Side chains at the interface of a minibinder and its target

A tyrosine near the start of the target chain stands out in this largely helical site, its ring surrounded by hydrophobic side chains of a 63-residue minibinder. The target is listed as angiotensin-converting enzyme 2 from Magnoliopsida, and its sequence may represent a single domain. The structures and binding effects described here, however plausible, are computed rather than measured.

Target sequence: MAADSSASYIRMVQHLIEKCLLFHMTLEECEEALSKHANIKPVITSTVWKELEKENKSFFEAYSQEREERRSKEEIRQMFSHSTLQDSPHA

Starting binder: PPSLEGKPPEFQEDIREFREYAESVEDSEEILSREGIRNIVKYLEETGALRMAKAFRRFFLGE

In silico complex, binder last:
């Protein structure tokens, strides 16, 4: 019966981490948010996150690639805004 | 400091539900005691999360 509380705890922690992933949070952002707002120790969060990474390699590779693509697109957009005159008919 | 303001309402609600759950059971420190961690490991093993169970044993139980 005491095992039910521990099982519920870790299941809910995993659920919260999955939500952080849906919201495109980094591990550091997840650790901080869960520590501040749910009083979850960062070491718990990182332990679960890292094991999820190992078990779901394809998912996390896609997740990391998506974040990298967003960053690259933002850098490209900033370069165009800084060094390129817009050739728009409206500009 | 980090804030939930930029997150969807459903995430903020999930956080609140976790806190309410934690308050409805014994102190979260008991859940994360050595006995509590052993129960977490047991759950992880029962559900097939063997690598995660091993990580918990190593980091929290010194195994």
């Amino acid at each position: 019966m005491a095992a039910d509380s521990s099982a519920s705890y870790i299941r809910m922690v995993q659920h919260l981490i999955e939500k952080c992933l849906l919201f495109h949070m980094t591990l550091e952002e997840c650790e901080e948010a869960l520590s501040k707002h749910a009083n979850i120790k960062p070491v718990i969060t990182s332990t679960v996150w890292k094991e999820l990474e190992k078990e779901n390699k394809s998912f996390f590779e896609a997740y990391s690639q998506e974040r990298e693509e967003r960053r690259s697109k933002e850098e490209i957009r900033q370069m165009f805004s800084h060094s390129t005159l817009q050739d728009s008919p409206h500009a | 400091p980090p804030s939930l303001e930029g997150k969807p309402p459903e995430f903020q609600e999930d956080i609140r539900e976790f806190r309410e759950y934690a308050e409805s059971v014994e102190d979260s420190e008991e859940i994360l005691s050595r006995e509590g961690i052993r129960n977490i490991v047991k759950y992880l093993e029962e559900t097939g999360a063997l690598r995660m169970a091993k990580a918990f044993r190593r980091f929290f139980l010194g195994e």

Each round compares a variant with the parent, the best design so far. Mutations are carried forward only when their variant becomes the parent.

In round 1, when the binder takes the mutation leucine 4 to tyrosine, predicted affinity holds. Leu4 lies in the opening loop against target His37. The tyrosine cannot be placed reliably, so its contacts offer no explanation, and leucine stays.

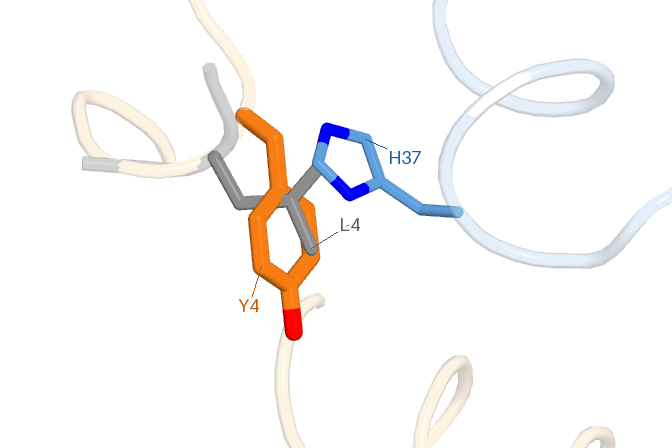
Leucine 4 to tyrosine, overlaid on the parent's pose near target His37, with the old side chain gray, the new one orange and target residues blue. Dashes in these pictures mark polar contacts in a single prediction; some don't hold up in repeat predictions, and the text doesn't count them.

For the lysine 7 to tyrosine variant of round 2, computed affinity improves greatly. Lys7, in the same loop, rests on target Met25, while tyrosine reaches Ala33 as well. Elsewhere, binder Pro2 gains a backbone hydrogen bond to target His37, and binder Glu10 and Phe11 gain packing against target Lys19 and Leu34, respectively. A broad ring probably seats the loop on this nonpolar patch better than a flexible, charged chain. This variant becomes the parent.

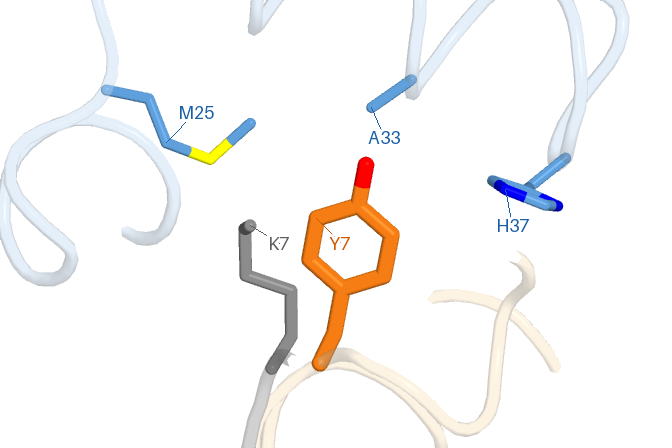
Lysine 7 to tyrosine, with target Met25, Ala33 and His37.

The phenylalanine 60 to leucine mutant of round 3 looks neutral in the prediction. In binder helix 4, Phe60 covers target Val43, Ile44 and Thr47. Leucine gives up Thr47, and some contacts elsewhere lapse, but it apparently supplies enough hydrophobic surface. The parent stands.

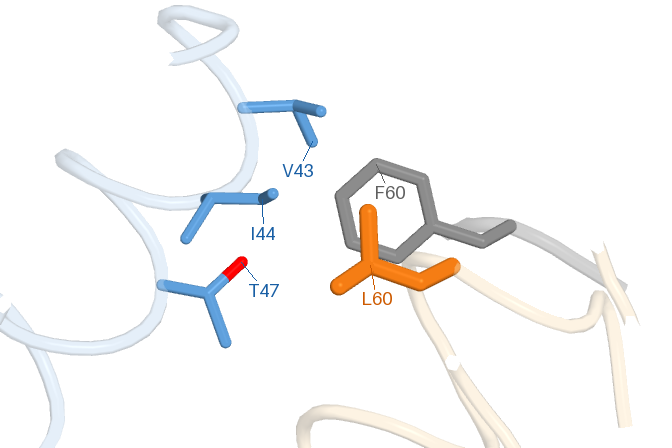
Phenylalanine 60 to leucine, with target Val43, Ile44 and Thr47.

When round 4 changes leucine 32 to lysine, predicted affinity falls sharply. Leu32, in helix 2, nestles against target Tyr9 and Lys41. The new side chain has no dependable modelled position, but burying a positive charge beside a target lysine is a likely cost.

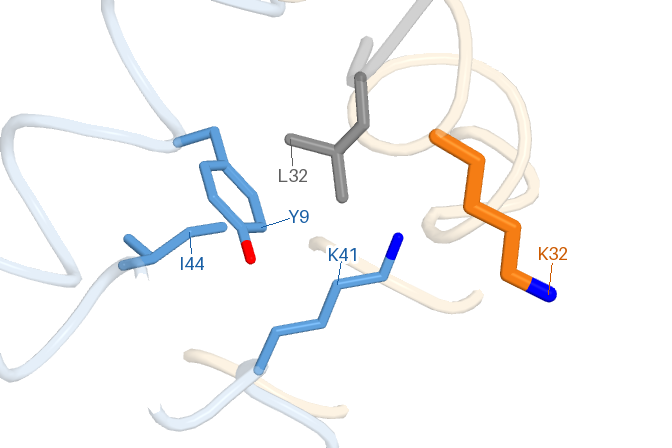
Leucine 32 to lysine, with target Tyr9, Lys41 and Ile44.

For tyrosine 21 to phenylalanine, in round 5, modelled affinity improves. Tyr21, in helix 1, hydrogen bonds to the backbone of target Ser5 and lies against Ser8, Tyr9 and Met12. Phenylalanine keeps that packing and trades the bond for simple contact with Ser5. A hydroxyl must shed water to enter an interface, and this one may not repay the cost. Phe21 joins Tyr7 in the parent.

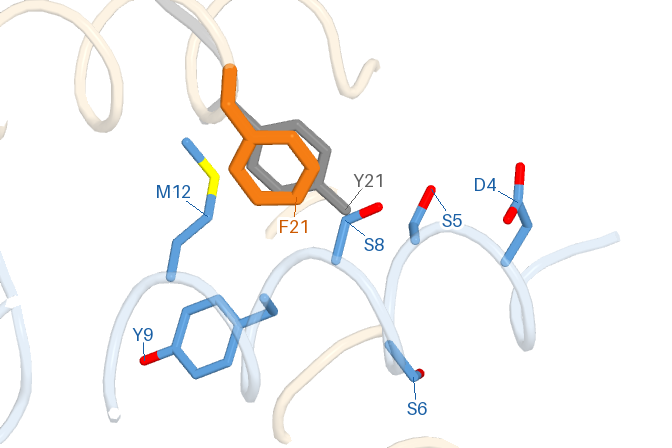
Tyrosine 21 to phenylalanine, with target Ser5, Ser8, Tyr9 and Met12.

The arginine 58 to lysine mutant of round 6 looks like a tie in the calculation. Neither residue makes lasting contact with the target from this helix 4 position, and the positive charge is conserved. Arginine stays.

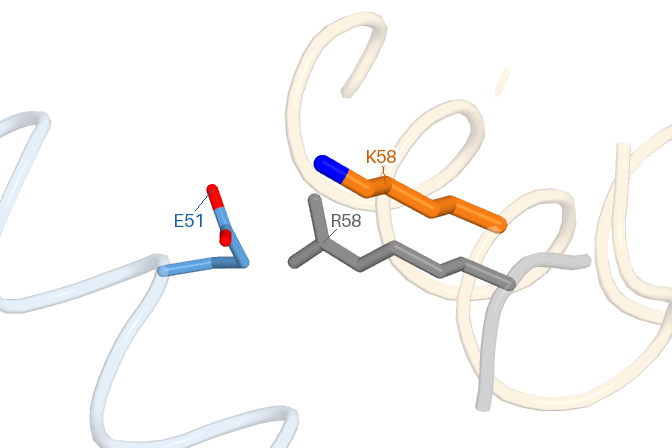
Arginine 58 to lysine, with target Glu51.

When round 7 introduces alanine 55 to histidine, expected affinity falls. Ala55, in helix 4, sits against target Glu51. Histidine keeps that contact and adds a hydrogen bond, but binder Met52 loses touch with target Leu52. The larger side chain may disturb neighboring packing by more than its bond is worth.

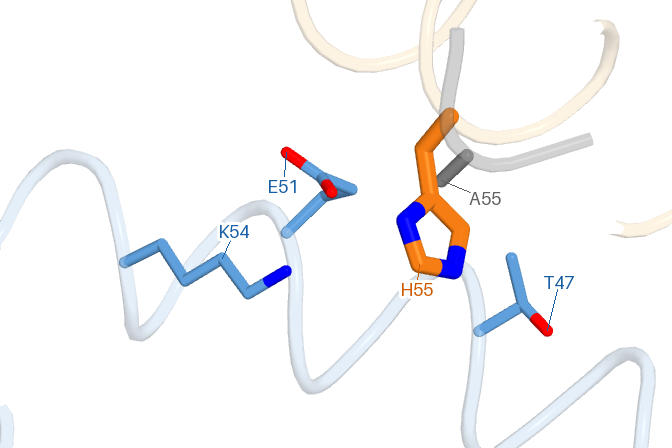
Alanine 55 to histidine, with target Thr47, Glu51 and Lys54.

For the asparagine 39 to lysine variant of round 8, predicted affinity holds steady. This helix 3 residue shifts its contact from target Ala3 to Ala2, apparently an even exchange at the end of the target chain. The parent is unchanged.

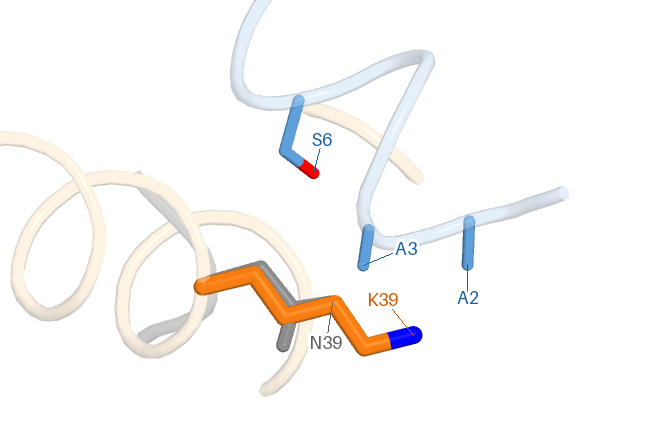
Asparagine 39 to lysine, with target Ala2, Ala3 and Ser6.

In round 9, aspartate 14 to serine looks neutral by computation. Asp14, in helix 1, forms a salt bridge with target Lys19 and a hydrogen bond with His15, whereas serine only grazes Leu16 and Lys19. Competition from water may leave these polar bonds with little net value. Aspartate remains.

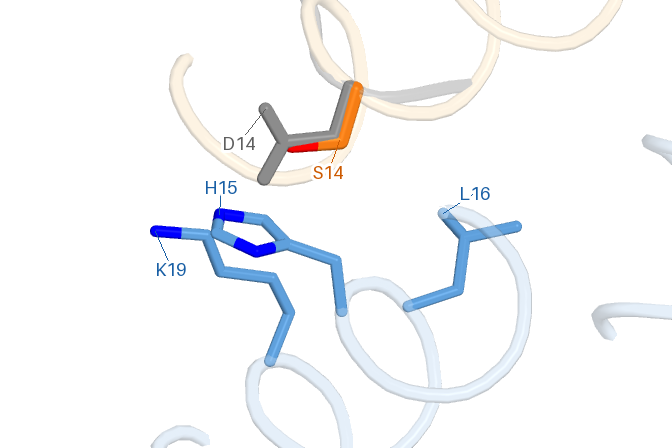
Aspartate 14 to serine, with target His15, Leu16 and Lys19.

When round 10 combines glutamate 17 to valine with isoleucine 40 to leucine, predicted affinity drops steeply. In helix 1, Glu17 leans on target Met12, which valine scarcely reaches. In helix 3, leucine retains the contacts of Ile40 with target Ser6 and Ile10. Binder Ile31 gains target Ser6, but binder Tyr43, Met52 and Phe60 lose target Ile10, Leu52 and Thr47, respectively. This suggests that helices 3 and 4 sit less snugly, although neither mutation can be blamed alone.

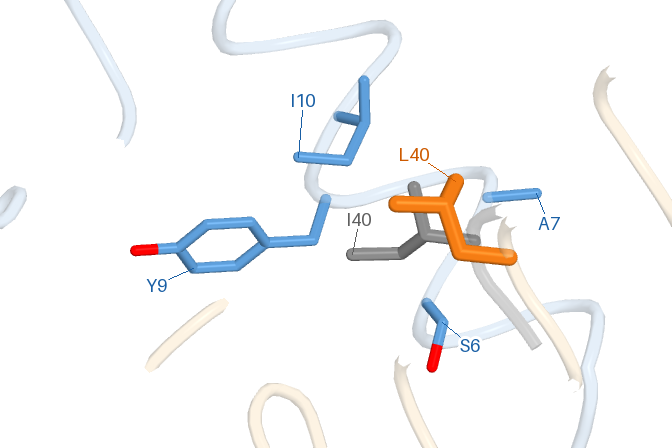
Isoleucine 40 to leucine, with target Ser6, Ala7, Tyr9 and Ile10.

For phenylalanine 60 to valine, in round 11, computed affinity declines. Valine keeps target Ile44 and Thr47 but misses Val43. Binder Phe56 picks up target Ile44, while binder Leu32 and Asn39 part from target Lys41 and Ala3. Since leucine is tolerated here, the problem is probably the short, branched shape of valine more than the missing ring.

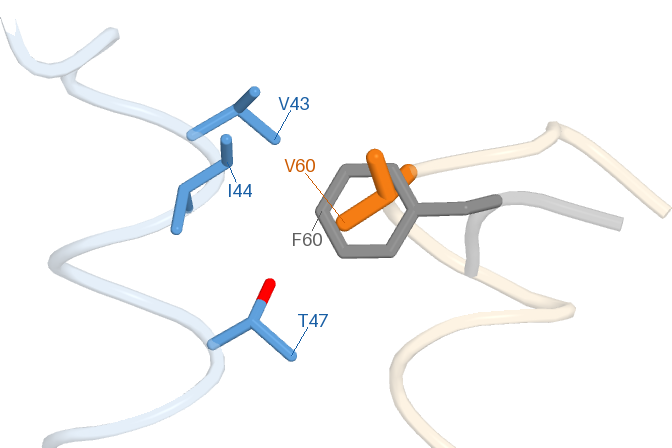
Phenylalanine 60 to valine, with target Val43, Ile44 and Thr47.

The proline 1 to methionine mutant of round 12 looks like a step backward in the prediction. Both residues lie against target Glu32 and Lys36 at the tip of the binder's opening loop, so the contacts do not explain the difference.

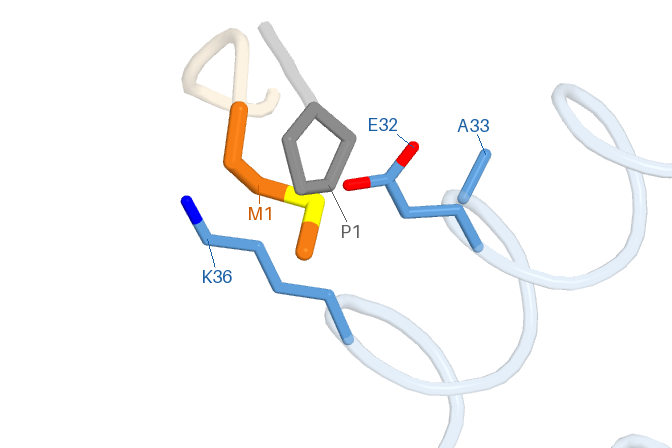
Proline 1 to methionine, with target Glu32, Ala33 and Lys36.

When round 13 repeats phenylalanine 60 to leucine, now in the parent carrying Phe21, modelled affinity holds. Leucine again keeps target Val43 and Ile44 while releasing Thr47. Set beside the valine result, this suggests that reaching Val43 matters more than reaching Thr47. Phe60 stays.

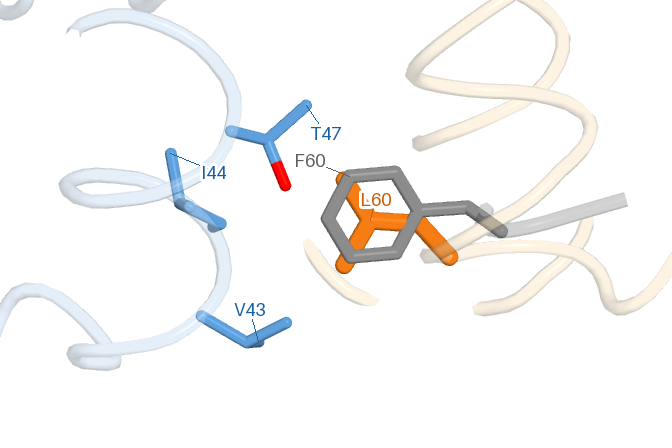
Phenylalanine 60 to leucine, with target Val43, Ile44 and Thr47.

For the isoleucine 15 to leucine variant of round 14, predicted affinity declines. Either isomer touches target Leu16 and His37 from helix 1, but with leucine present, binder Tyr7 loses target Met25. Moving a side-chain branch may be enough to unsettle the nearby loop.

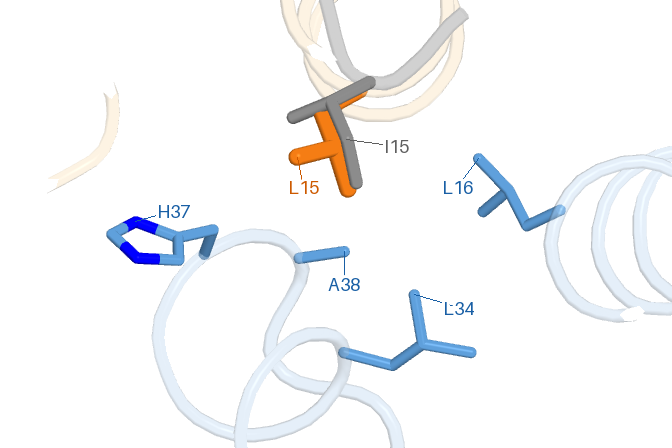
Isoleucine 15 to leucine, with target Leu16, Leu34, His37 and Ala38.

In round 15, proline 1 to glutamine with methionine 52 to histidine looks like a large computed setback. In the parent, Pro1 meets target Glu32 and Lys36, and Met52 in helix 4 lies across target Val48, Glu51 and Leu52. Neither replacement can be positioned with confidence. A polar ring may suit that largely hydrophobic patch poorly, but the loss of proline could also contribute.

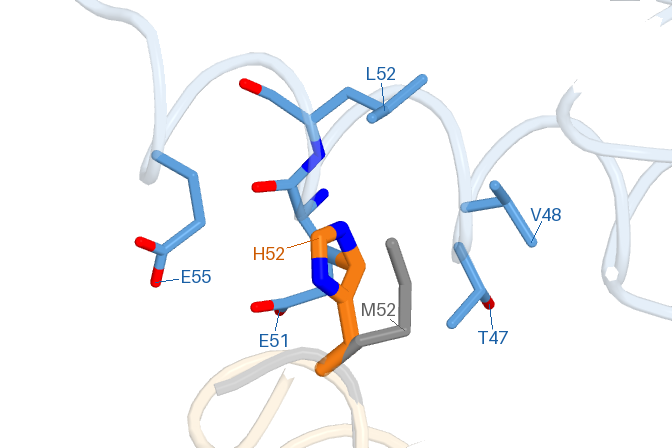
Methionine 52 to histidine, with target Val48, Glu51 and Leu52.

When round 16 pairs alanine 22 to methionine with alanine 49 to glutamine, predicted affinity rises. Neither alanine has a stable contact with the target. Met22 extends from helix 1 onto target Tyr9, and Gln49, in the loop before helix 4, hydrogen bonds to target Gln14. The longer side chains seem to reach unused surface, though their contributions cannot be separated. Both enter the parent.

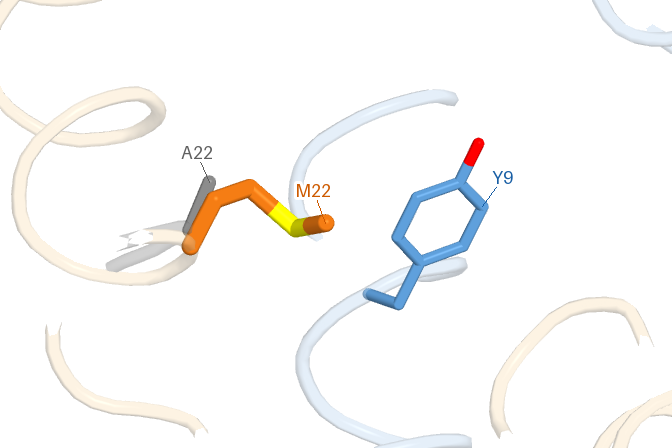
Alanine 22 to methionine, with target Tyr9.

For round 17's variant, proline 8 to lysine with phenylalanine 11 to glutamine, expected affinity declines severely. Loop residue Pro8 rests on target Phe23, and Phe11 in helix 1 fits among target Lys19, Cys20, Phe23 and Leu34. The new arrangement is uncertain, but together the polar replacements probably strip this patch of its hydrophobic cover.

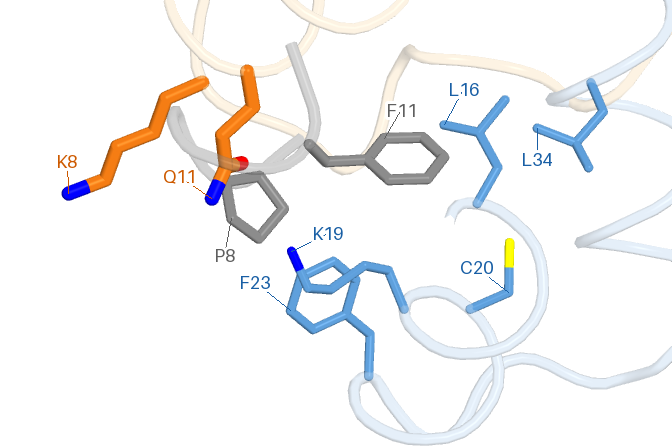
Proline 8 to lysine and phenylalanine 11 to glutamine, overlaid on the parent's pose, with target Lys19, Cys20, Phe23 and Leu34.

The isoleucine 31 to methionine mutant of round 18 looks level with the parent in the prediction. Ile31, in helix 2, touches target Ser5 and Tyr9. Methionine keeps both and adds packing and a backbone hydrogen bond to Ser6, gains perhaps offset by the cost of ordering a flexible side chain. Isoleucine stays.

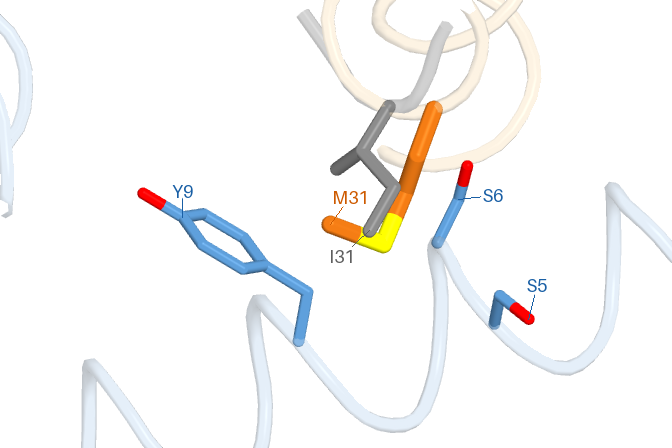
Isoleucine 31 to methionine, with target Ser5, Ser6 and Tyr9.

When round 19 introduces isoleucine 15 to tyrosine and phenylalanine 18 to tyrosine, both in helix 1, computed affinity falls sharply. Phe18 fills a pocket of target Tyr9, Met12, Val13, Leu16, Ala38 and Ile40. Tyr18 loses Met12 and Val13 from that set, and Tyr15 trades target Leu16 for Ala38. Both tyrosines hydrogen bond to the target backbone, Tyr15 at His37 and Tyr18 at Ala38, but binder Pro1 and Pro2 lose contacts and binder Glu10 loses its salt bridge to target Lys19. The combined bulk and polarity likely disrupt a close fit.

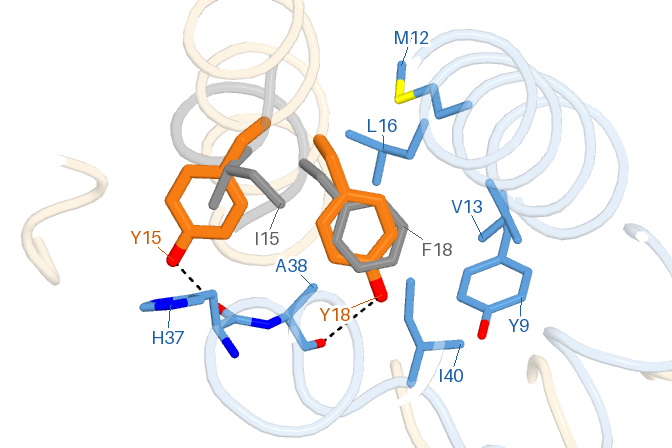
Isoleucine 15 to tyrosine and phenylalanine 18 to tyrosine, with target Tyr9, Met12, Val13, Leu16, His37, Ala38 and Ile40.

The highest-ranked design is the round 16 variant, which differs from the start in carrying Tyr7, Phe21, Met22 and Gln49. It is predicted to bind far better than the starting binder, and its interface is modelled with confidence.

Final binder: PPSLEGYPPEFQEDIREFREFMESVEDSEEILSREGIRNIVKYLEETGQLRMAKAFRRFFLGE

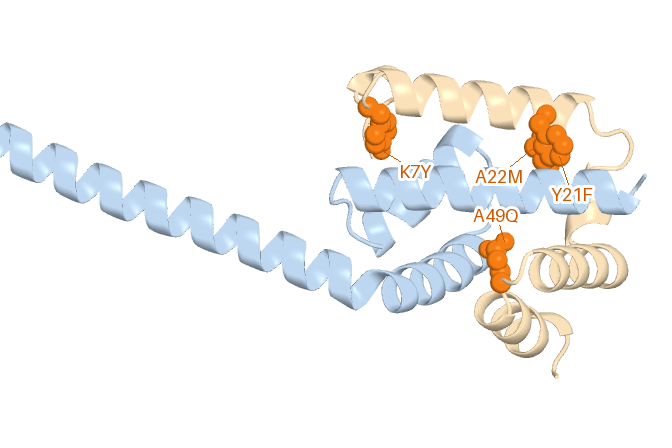
The final complex, with the target pale blue, the binder pale orange and the side chains that differ from the start as orange spheres.

The predictions favor a binder that covers this target's nonpolar patches with closely fitting side chains. Around target Tyr9, that means binder Phe18, Leu32 and a ring without a hydroxyl at position 21. At the binder's amino end, they favor proline at 1, tyrosine at 7 and isoleucine at 15, with Pro8 and Phe11 together covering target Phe23. Helix 4 does best with Met52 retained, a small residue at 55, and phenylalanine or leucine at 60 to reach target Val43. Binder Met22 and Gln49 are favored as a pair, while positions 4, 14, 31, 39 and 58 tolerate the replacements tried.

The predictions argue against a positive charge at binder position 32, polar groups in the hydrophobic patches, and extra hydrogen bonds bought at the expense of packing.